The target was a fimbrial protein from Gammaproteobacteria, with the sequence: MKMSKKFLAGALIFSACSALSTVAQADNTITFNGIVSDTTCTATIDGGVTAIDMGTTSVADLKAYTFGAAKNFSFSLADCPTAEEGGNSVARVTFGGVSDTANSDYFKNQATDEPATGVAVALFDEAGNVMKNNEEGSDVDISSGAATIPFTVKMVKSGDADPTKGTVQTTVTYNVTYH

The starting binder was an antibody Fv: VH: QVQLVQSGAEVKKPGSSVKVSCKASGGTPLDYAIGWVRQAPGQGLEWVGSVNFFVEFTNYARKFQGRVTITADKSSNIAYMELTSLRFEDTAVYYCARVIVTKRTPGNPKDYYGMDVWGQGTTVTVSS VL: QSALTQPPSASGSPGQSVTISCTGTYNNLMRYNSVSWYQQHAGKVPKLMIFEVNKRPSGVPDRFSGSKSGNTASLTVSGLQAEDEADYYCSSYAYSIREIVFGGGTKLTVL

Predicted starting complex, target first:
């Protein structure tokens, strides 16, 4: 249970003595940091969140299908100067972070508390193309002064070793360039 | 060689719903997008919506938003389009089609390739 | 009303060339190379003839060609044959609204 870090009564974690089904799972999140730059637009994710809960994906699913469940999120650009106002007509989004060791297109699991092994994090555009680490995405039309860009995050099997259960957390930085 | 086979013709009353199926055979067709296009008698082609099953993203023409649901069953390779609150104007042939998306390259904003495989069409008639 | 404007009809004699235009109704609709063309014979399903502005799928004769300039795409049918008589639709991804759009169609008549 994830509410306010409070645990269910009935204890117990664990290990420590009770076979209780009340153990909370750790949050599996991707956290987004923006880069300060010459910004033409205001960028937000899902109306202003800084983290997306990727949910839970079973080890069996990662082993059988390579990818976990999709989690969609919206990347919004607002308050862009319109083309009439002399603004840019195109933006491109780049996500950058620490590369996964087995596949540099993916982001490394940076969880430190009981981390899952053999698991990385992948980002995809609305067409299912991977948003490769530090590569610009497709053109986004901002000539009207705004745009909403759907993205998808998935946990992904990393390398040939079987994944282990645990937490998955990664931090990525986004950058928007204007053209 | 991919083929799309659709369910048979339907006659419906105004206010009811219709669910059209589209079965893919040959290859692995539901690893890409399935689009739905309709054509009213004597009229042109009109896009209804599409679904990309890898990212689980569904996109609907704004005209149909709130009335259409596009889904797929990956285990049976069947895609569905359900249209609710039917009106006389919804009388049309409804096609499903495979949408091939080009791979993204830097500076290429668009990932639409075209609809290269079409189902045979399903005639939906809305009459009282 | 379609977001892509096509002439309602076109005609030519056998052996001639015919060009069908497709113009976006607002600026930048056709900014990118997402244009496709479909042939539809009466009572038949549409067939993809051109994608990415000027590319032909396997099995489409090279007398079908496509081009784009600014916000207008064109389909050219050279060496016109009787079996080319059909309806022709252009289509594009309307990037700013994230929708696939079709032109109103052009009925091509072979005289």
């Amino acid at each position: 249970m994830k509410m306010s870090k409070k645990f269910l009564a009935g204890a117990l974690i664990f290990s420590a003595c009770s076979a209780l089904s009340t153990v909370a799972q750790a949050d599996n999140t991707i956290t987004f940091n923006g880069i300060v730059s010459d910004t033409t637009c205001t960028a937000t994710i899902d109306g202003g969140v800084t983290a997306i809960d990727m949910g839970t994906t079973s080890v069996a699913d990662l082993k059988a299908y390579t990818f976990g469940a999709a989690k969609n999120f919206s990347f919004s650009l607002a308050d862009c100067p319109t083309a009439e106002e002399g603004g840019n007509s195109v933006a491109r989004v780049t996500f950058g972070g620490v590369s996964d060791t087995a596949n540099s297109d993916y982001f490394k699991n940076q969880a430190t508390d009981e981390p899952a092994t053999g698991v990385a994090v992948a980002l995809f555009d609305e067409a299912g193309n991977v948003m490769k680490n530090n590569e610009e995405g497709s053109d986004v039309d901002i000539s009207s002064g705004a745009a909403t860009i759907p993205f998808t995050v998935k946990m992904v099997k990393s390398g040939d070793a079987d994944p282990t259960k645990g937490t998955v957390q990664t931090t990525v930085t986004y950058n928007v360039t204007y053209h | 060689q991919v083929q799309l086979v659709q369910s048979g013709a339907e006659v419906k009353k105004p206010g009811s719903s219709v669910k059209v199926s589209c079965k893919a055979s040959g290859g692995t067709p539901l690893d890409y997008a399935i689009g739905w296009v309709r054509q009213a008698p004597g009229q042109g082609l009109e896009w209804v919506g599409s679904v990309n099953f890898f990212v689980e993203f569904t996109n609907y023409a704004r005209k149909f938003q709130g009335r259409v649901t596009i889904t797929a069953d990956k285990s049976s390779n069947i895609a569905y389009m359900e249209l609710t609150s039917l009106r006389f104007e919804d009388t049309a042939v409804y096609y499903c089609a495979r949408v091939i998306v080009t791979k993204r390259t830097p500076g290429n904003p668009k990932d639409y390739y075209g609809m290269d495989v079409w189902g045979q069409g399903t005639t939906v008639t809305v009459s009282s | 009303q379609s977001a892509l404007t096509q002439p309602p009809s076109a005609s030519g004699s056998p052996g001639q060339s015919v060009t069908i235009s497709c113009t976006g109704t607002y600026n930048n609709l056709m900014r990118y190379n997402s244009v496709s063309w479909y042939q539809q014979h009466a009572g038949k399903v549409p067939k993809l003839m051109i994608f990415e502005v000027n590319k032909r799928p396997s099995g489409v004769p090279d007398r079908f060609s496509g081009s784009k300039s600014g916000n207008t795409a064109s389909l050219t049918v050279s060496g016109l044959q009787a079996e080319d008589e059909a309806d022709y639709y252009c289509s594009s991804y309307a990037y700013s609204i994230r929708e696939i759009v079709f032109g109103g169609g052009t009925k091509l008549t072979v005289l």

The site spanned strand residues such as F124, P150, T152 and K154 and acidic loops around D125–N129 and E135–D141. Numbering runs sequentially along each chain, without an antibody numbering scheme. All structures and effects on binding described here were computed, not measured in a laboratory.

## Trial 1: VH F54I

The VH F54I variant was predicted to bind far worse than the baseline, initially the starting design. In CDR-H2, VH F54 had packed against target F67, F124 and K154, its backbone hydrogen bonding to K154. The variant could not be placed reliably on the target. Isoleucine, smaller and β-branched, presumably could not fill this aromatic patch.

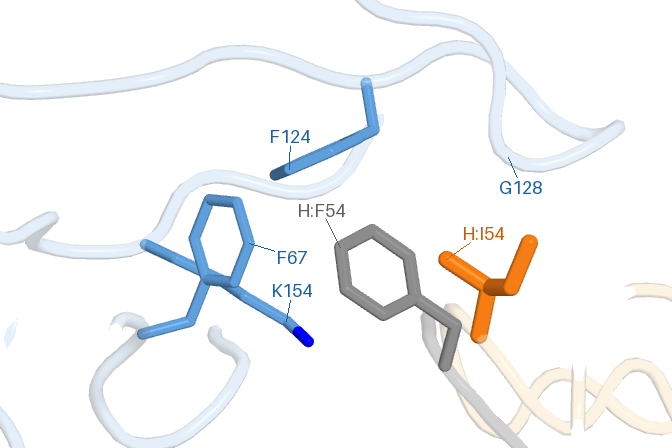
VH F54I is shown near target F67, F124 and K154, with the old side chain gray, the new one orange and target residues blue. Each close-up shows one of several predicted models, with close polar atoms joined by dashes; the text follows the consensus of the predictions, so the two can differ.

## Trial 2: VH V55T/VL S96T

In the model, VH V55T/VL S96T appeared to hurt binding severely. VH V55 had rested on target F124, G128 and T152, while VL S96 in CDR-L3 only grazed target D141. No dependable complex emerged. A hydroxyl may have suited valine's largely nonpolar surroundings poorly, but neither replacement was tested alone.

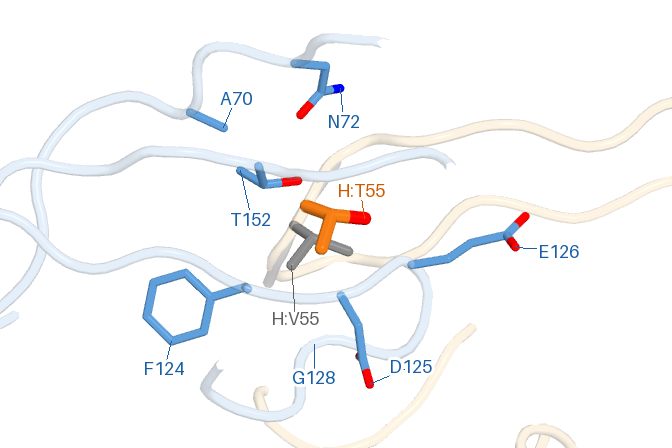
VH V55T is shown near target F124, G128 and T152.

## Trial 3: VH D111N

VH D111N made predicted binding stronger. In CDR-H3, VH D111 had packed on target A127 with its negative charge close to target D125. Asparagine kept the packing and added a hydrogen bond to target N129; elsewhere, VL R98 gained packing on target E126. The similarly sized, neutral amide probably relieved repulsion while supplying a hydrogen bond donor. This variant became the baseline.

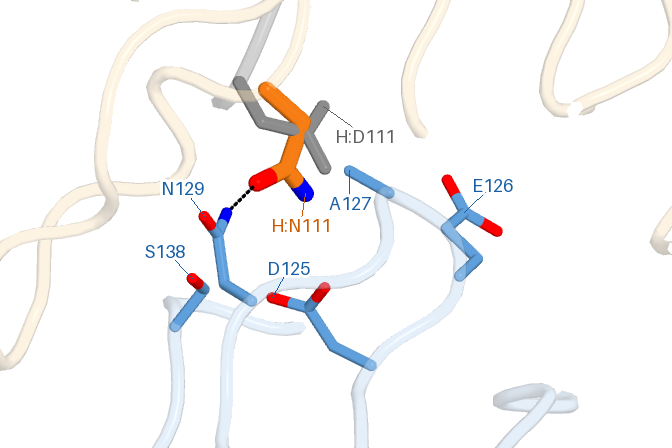
VH D111N is shown near target D125, A127 and N129.

## Trial 4: VL Y32L/R98T

Modeling suggested that, upon VL Y32L/R98T, the binder lost much of its affinity. VL Y32 in CDR-L1 had packed on and hydrogen bonded to target D139. VL R98 in CDR-L3 had formed a salt bridge with target E126, packed on E126 and P150, and hydrogen bonded to the T148 backbone. The variant's placement was uncertain. Leucine lacks the hydroxyl and threonine the charge and reach, so either loss could have mattered.

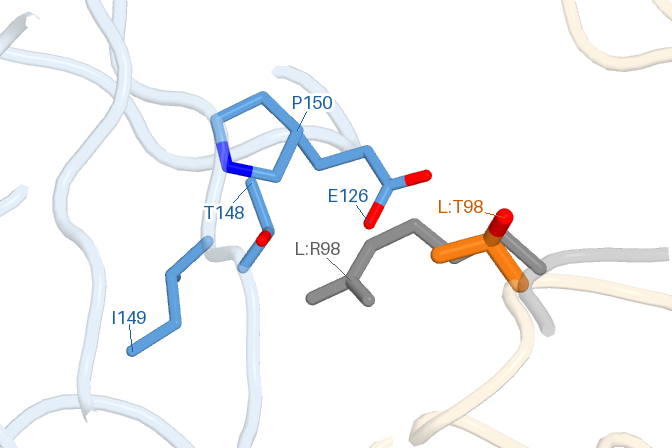
VL R98T is shown near target E126, T148 and P150.

## Trial 5: VH P109R/VL R31F

For VH P109R/VL R31F, computed binding improved. VH R109 in CDR-H3 packed on target D139 as proline had, now bringing positive charge to an acidic loop. VL R31 in CDR-L1 had only brushed target S89 and V90, whereas phenylalanine lay against V90, D139, V140 and D141.

That broader packing may have outweighed the loss of the VL Y32 hydrogen bond to target D139 and of packing by VH V55 on F124 and VL R98 on E126. The two contributions were not separated, and both replacements entered the baseline.

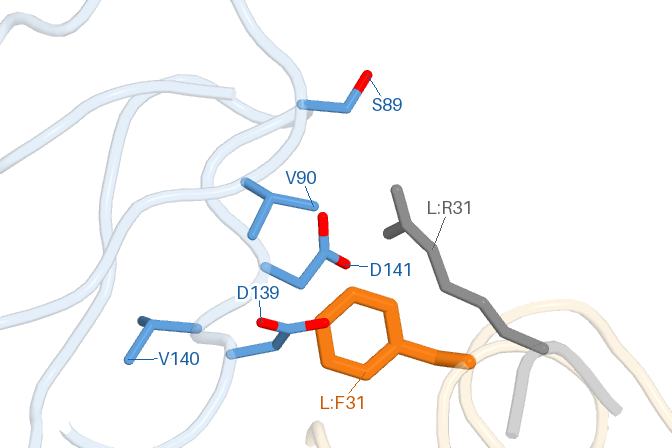
VL R31F is shown near target V90 and D139–D141.

## Trial 6: VH V55I/VL L29I

The VH V55I/VL L29I variant was expected to bind better. VH I55 kept valine's packing on target T152 and its backbone hydrogen bond to N72, and also reached E126. VL position 29 made no consistent contact with either side chain. VL Y32 gained packing on target D141, while VH N52 lost its hydrogen bond to the target A127 backbone. Isoleucine's extra carbon at VH 55 plausibly improved the fit, although an indirect effect of VL L29I remained possible. Both were carried forward.

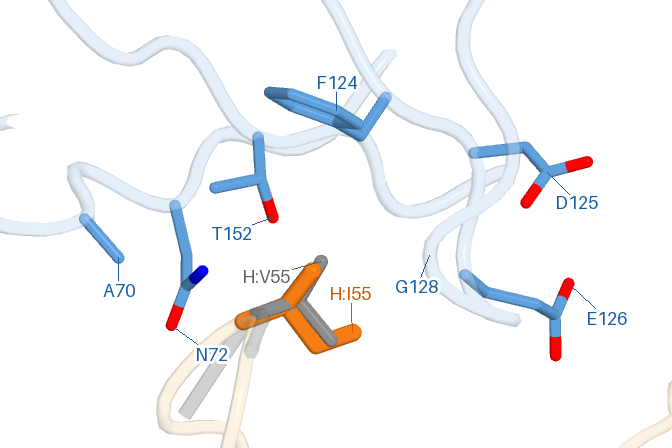
VH V55I is shown near target N72, E126 and T152.

## Trial 7: VL M30G

VL M30G appeared roughly neutral for predicted binding. Neither methionine nor glycine at this CDR-L1 position engaged the target consistently, which probably explained the tolerance. VH I55 gained packing on target G128, but the baseline kept methionine.

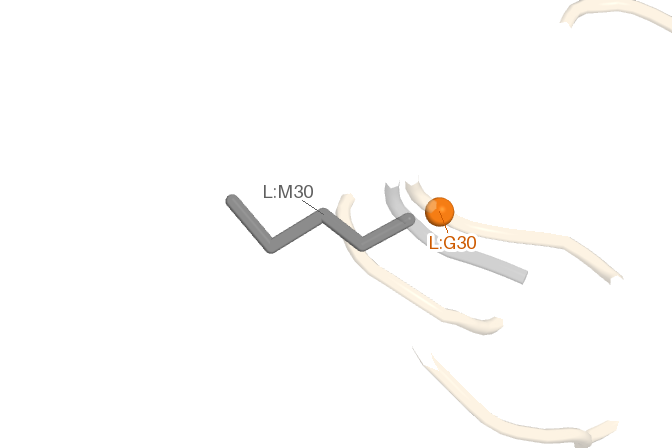
VL M30G is shown, with no target residue close enough to draw.

## Trial 8: VL A94D

VL A94D made predicted binding much weaker. Neither residue at this CDR-L3 position held a lasting target contact, and the only loss was VH F57 packing on target N72. The contacts did not explain so large an effect. Aspartate may have disturbed the loop or added unfavorable charge near an acidic site.

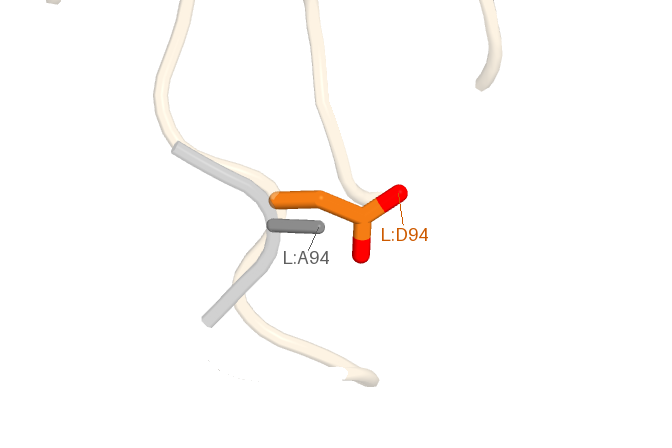
VL A94D is shown, with no target residue within drawing range.

## Trial 9: VH E56V/V101F

Modeling suggested that the binder lost affinity upon VH E56V/V101F. VH E56 in CDR-H2 had packed on target A70, whereas the shorter valine merely grazed N72, and neighboring VH I55 lost its backbone hydrogen bond to N72. In CDR-H3, VH F101 packed on target A127 just as valine had, gaining no partner for its bulk. CDR-H2 may have loosened, though either replacement could have been responsible.

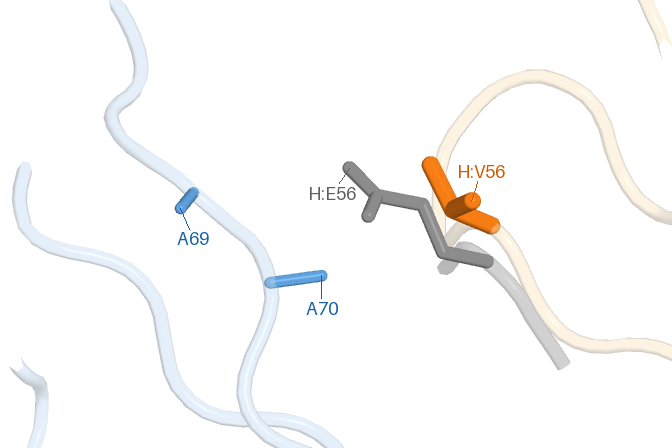
VH E56V is shown near target A69 and A70.

## Trial 10: VH N108H/VL F31N

With VH N108H/VL F31N, computed binding worsened sharply. VH N108 in CDR-H3 had shared a backbone-to-backbone hydrogen bond with target D139; histidine only skimmed S138 and D139. The small, polar VL N31 retained none of phenylalanine's packing on target V90 and D139–D141.

VL Y26 and Y32 also lost contacts with target D141, and VH F57 with N72, although the VH G107 backbone gained a hydrogen bond to target R92. Together, the replacements seemed to loosen the hold on the D139–D141 stretch.

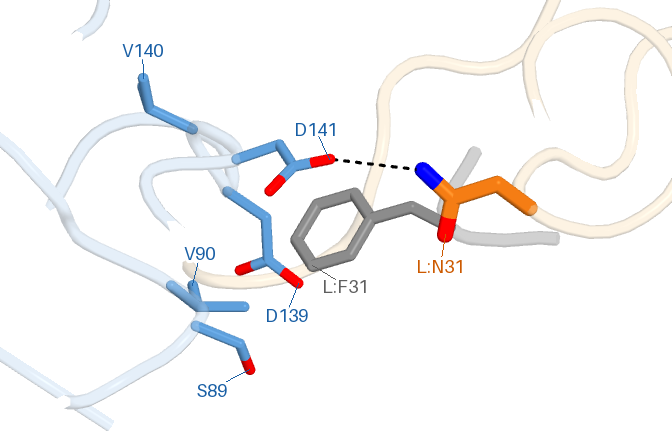
VL F31N is shown near target V90 and D139–D141.

## Trial 11: VL Y32W

The VL Y32W variant was predicted to bind worse. In the baseline, VL Y32 packed on target D141 and hydrogen bonded to its backbone. Tryptophan did neither, making only marginal contact with D139. This single replacement suggested that aromatic character was insufficient, and that tyrosine's shape, hydroxyl or both mattered.

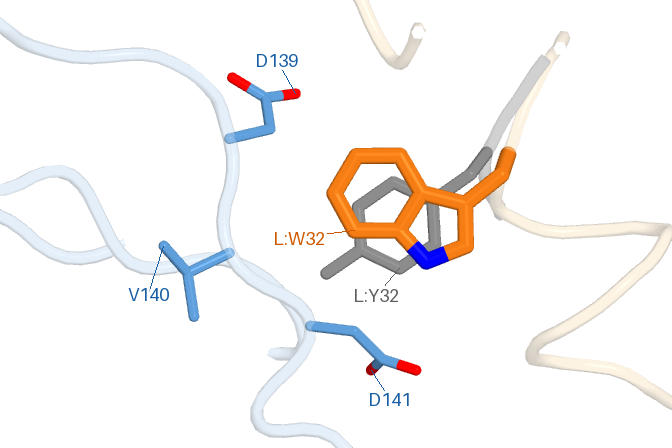
VL Y32W is shown near target D139–D141.

## Trial 12: VH T102F/VL Y93K

VH T102F/VL Y93K appeared to hurt modeled binding badly. VH T102 in CDR-H3 had lightly touched target N129, and VL Y93 in CDR-L3 had hydrogen bonded to target E126. No trustworthy pose was obtained, even though lysine could in principle pair with glutamate. Losing tyrosine's geometry or crowding CDR-H3 with a ring were both possible causes.

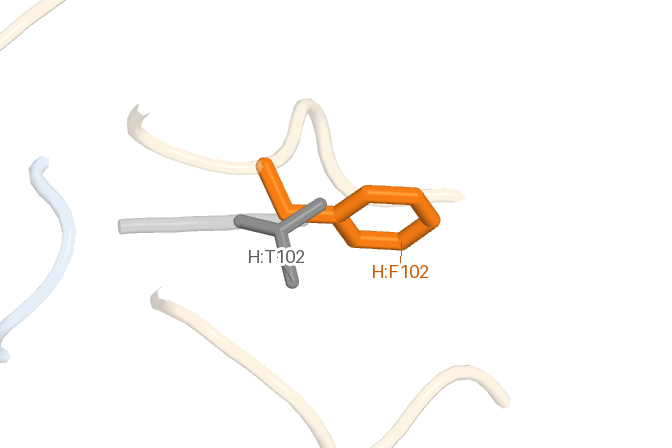
VH T102F is shown with the variant laid onto the baseline pose and no target residue close enough to draw.

## Trial 13: VL Y26F/Y32F

VL Y26F/Y32F made predicted binding far weaker. Both CDR-L1 tyrosines had packed on target D141. VL F32 kept that packing but lost the hydrogen bond to the D141 backbone, while VL F26 only brushed target S89. VL F31 lost packing on target D139 and V140, and VH I55 its hydrogen bond to N72.

New hydrogen bonds from VH N52 to the target A127 backbone and from VH N111 to target S138 did not compensate. Since only two hydroxyls were removed, at least one probably helped seat the loop.

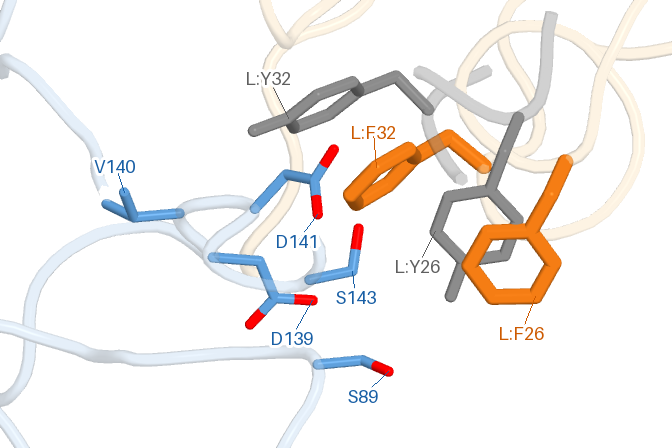
VL Y26F/Y32F is shown near target S89 and D139–D141.

## Trial 14: VH F54L/VL Y32L

Modeling indicated a large loss of affinity upon VH F54L/VL Y32L. VH L54 still packed on target F67 and F124 and kept the backbone hydrogen bond to K154, but traded packing on K154 for G128. VL L32 lost tyrosine's hold on target D141.

VL Y95 gained packing on target D141, while packing was lost between VL Y26 and D141, VL F31 and V90, and VH F57 and N72. The result agreed with a preference for the original rings at both positions, without apportioning the loss.

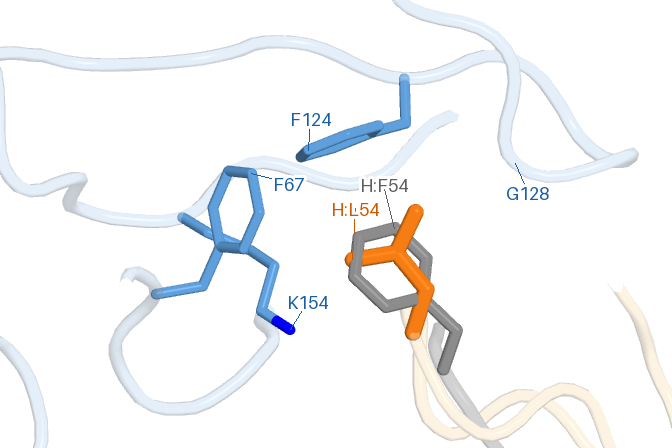
VH F54L is shown near target F67, F124, G128 and K154.

## Trial 15: VL Y32R/R98F

For VL Y32R/R98F, computed binding worsened greatly. VL R32 hydrogen bonded to the target D139 backbone in place of tyrosine's contacts with D141. VL F98 packed on target E126, T148, I149 and P150, but gave up arginine's salt bridge to E126 and hydrogen bond to the T148 backbone.

VH R109 shifted from target D139 to S138, and VH I55 gained packing on G128. The added packing apparently could not offset the interactions lost at the two replaced positions.

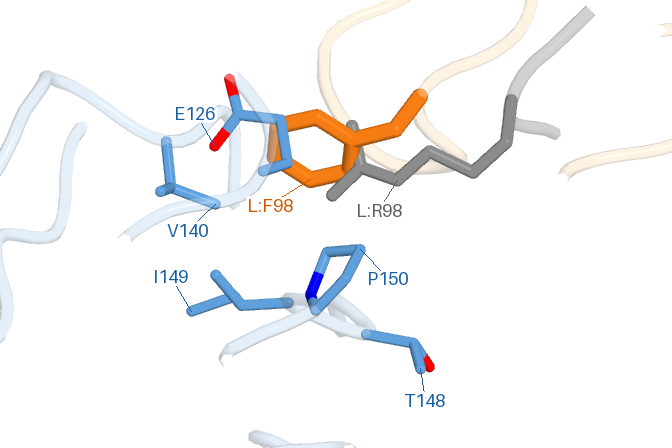
VL R98F is shown near target E126 and T148–P150.

## Resulting design and site preferences

The best design came from trial 6, carried VH V55I/P109R/D111N and VL L29I/R31F, and had this sequence: VH: QVQLVQSGAEVKKPGSSVKVSCKASGGTPLDYAIGWVRQAPGQGLEWVGSVNFFIEFTNYARKFQGRVTITADKSSNIAYMELTSLRFEDTAVYYCARVIVTKRTPGNRKNYYGMDVWGQGTTVTVSS VL: QSALTQPPSASGSPGQSVTISCTGTYNNIMFYNSVSWYQQHAGKVPKLMIFEVNKRPSGVPDRFSGSKSGNTASLTVSGLQAEDEADYYCSSYAYSIREIVFGGGTKLTVL

It was predicted to bind far better than the starting design, with a confidently modeled interface.

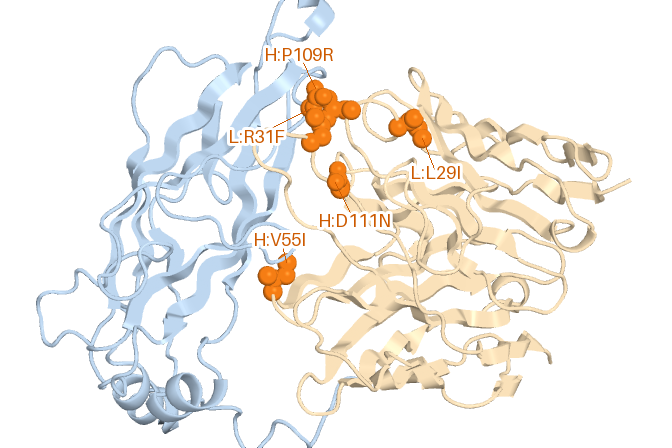
The final complex is shown with the target pale blue, the binder pale orange and side chains differing from the start as orange spheres.

The predictions favored phenylalanine at VH 54 against target F67, F124 and K154, with a nonpolar isoleucine beside it at VH 55. Around target V90 and D139–D141, they favored phenylalanine at VL 31 and tyrosines at VL 26 and 32. The acidic loops suited positive or neutral polar partners. In the final model, target E126 formed salt bridges with VL R98 and VH K110 and a hydrogen bond with VL Y93, while target E135 paired with VH R104 and D139 with VH R109.

The predictions disfavored aspartate at VH 111, near target D125, and at VL 94, despite its lack of direct contact. They also argued against isoleucine at VH 54 and tryptophan at VL 32. Preferences at the other positions rested on paired replacements or modeled contacts and were less certain, but the models favored keeping both aromatic patches intact and preserving the polar interactions with target E126 and D141.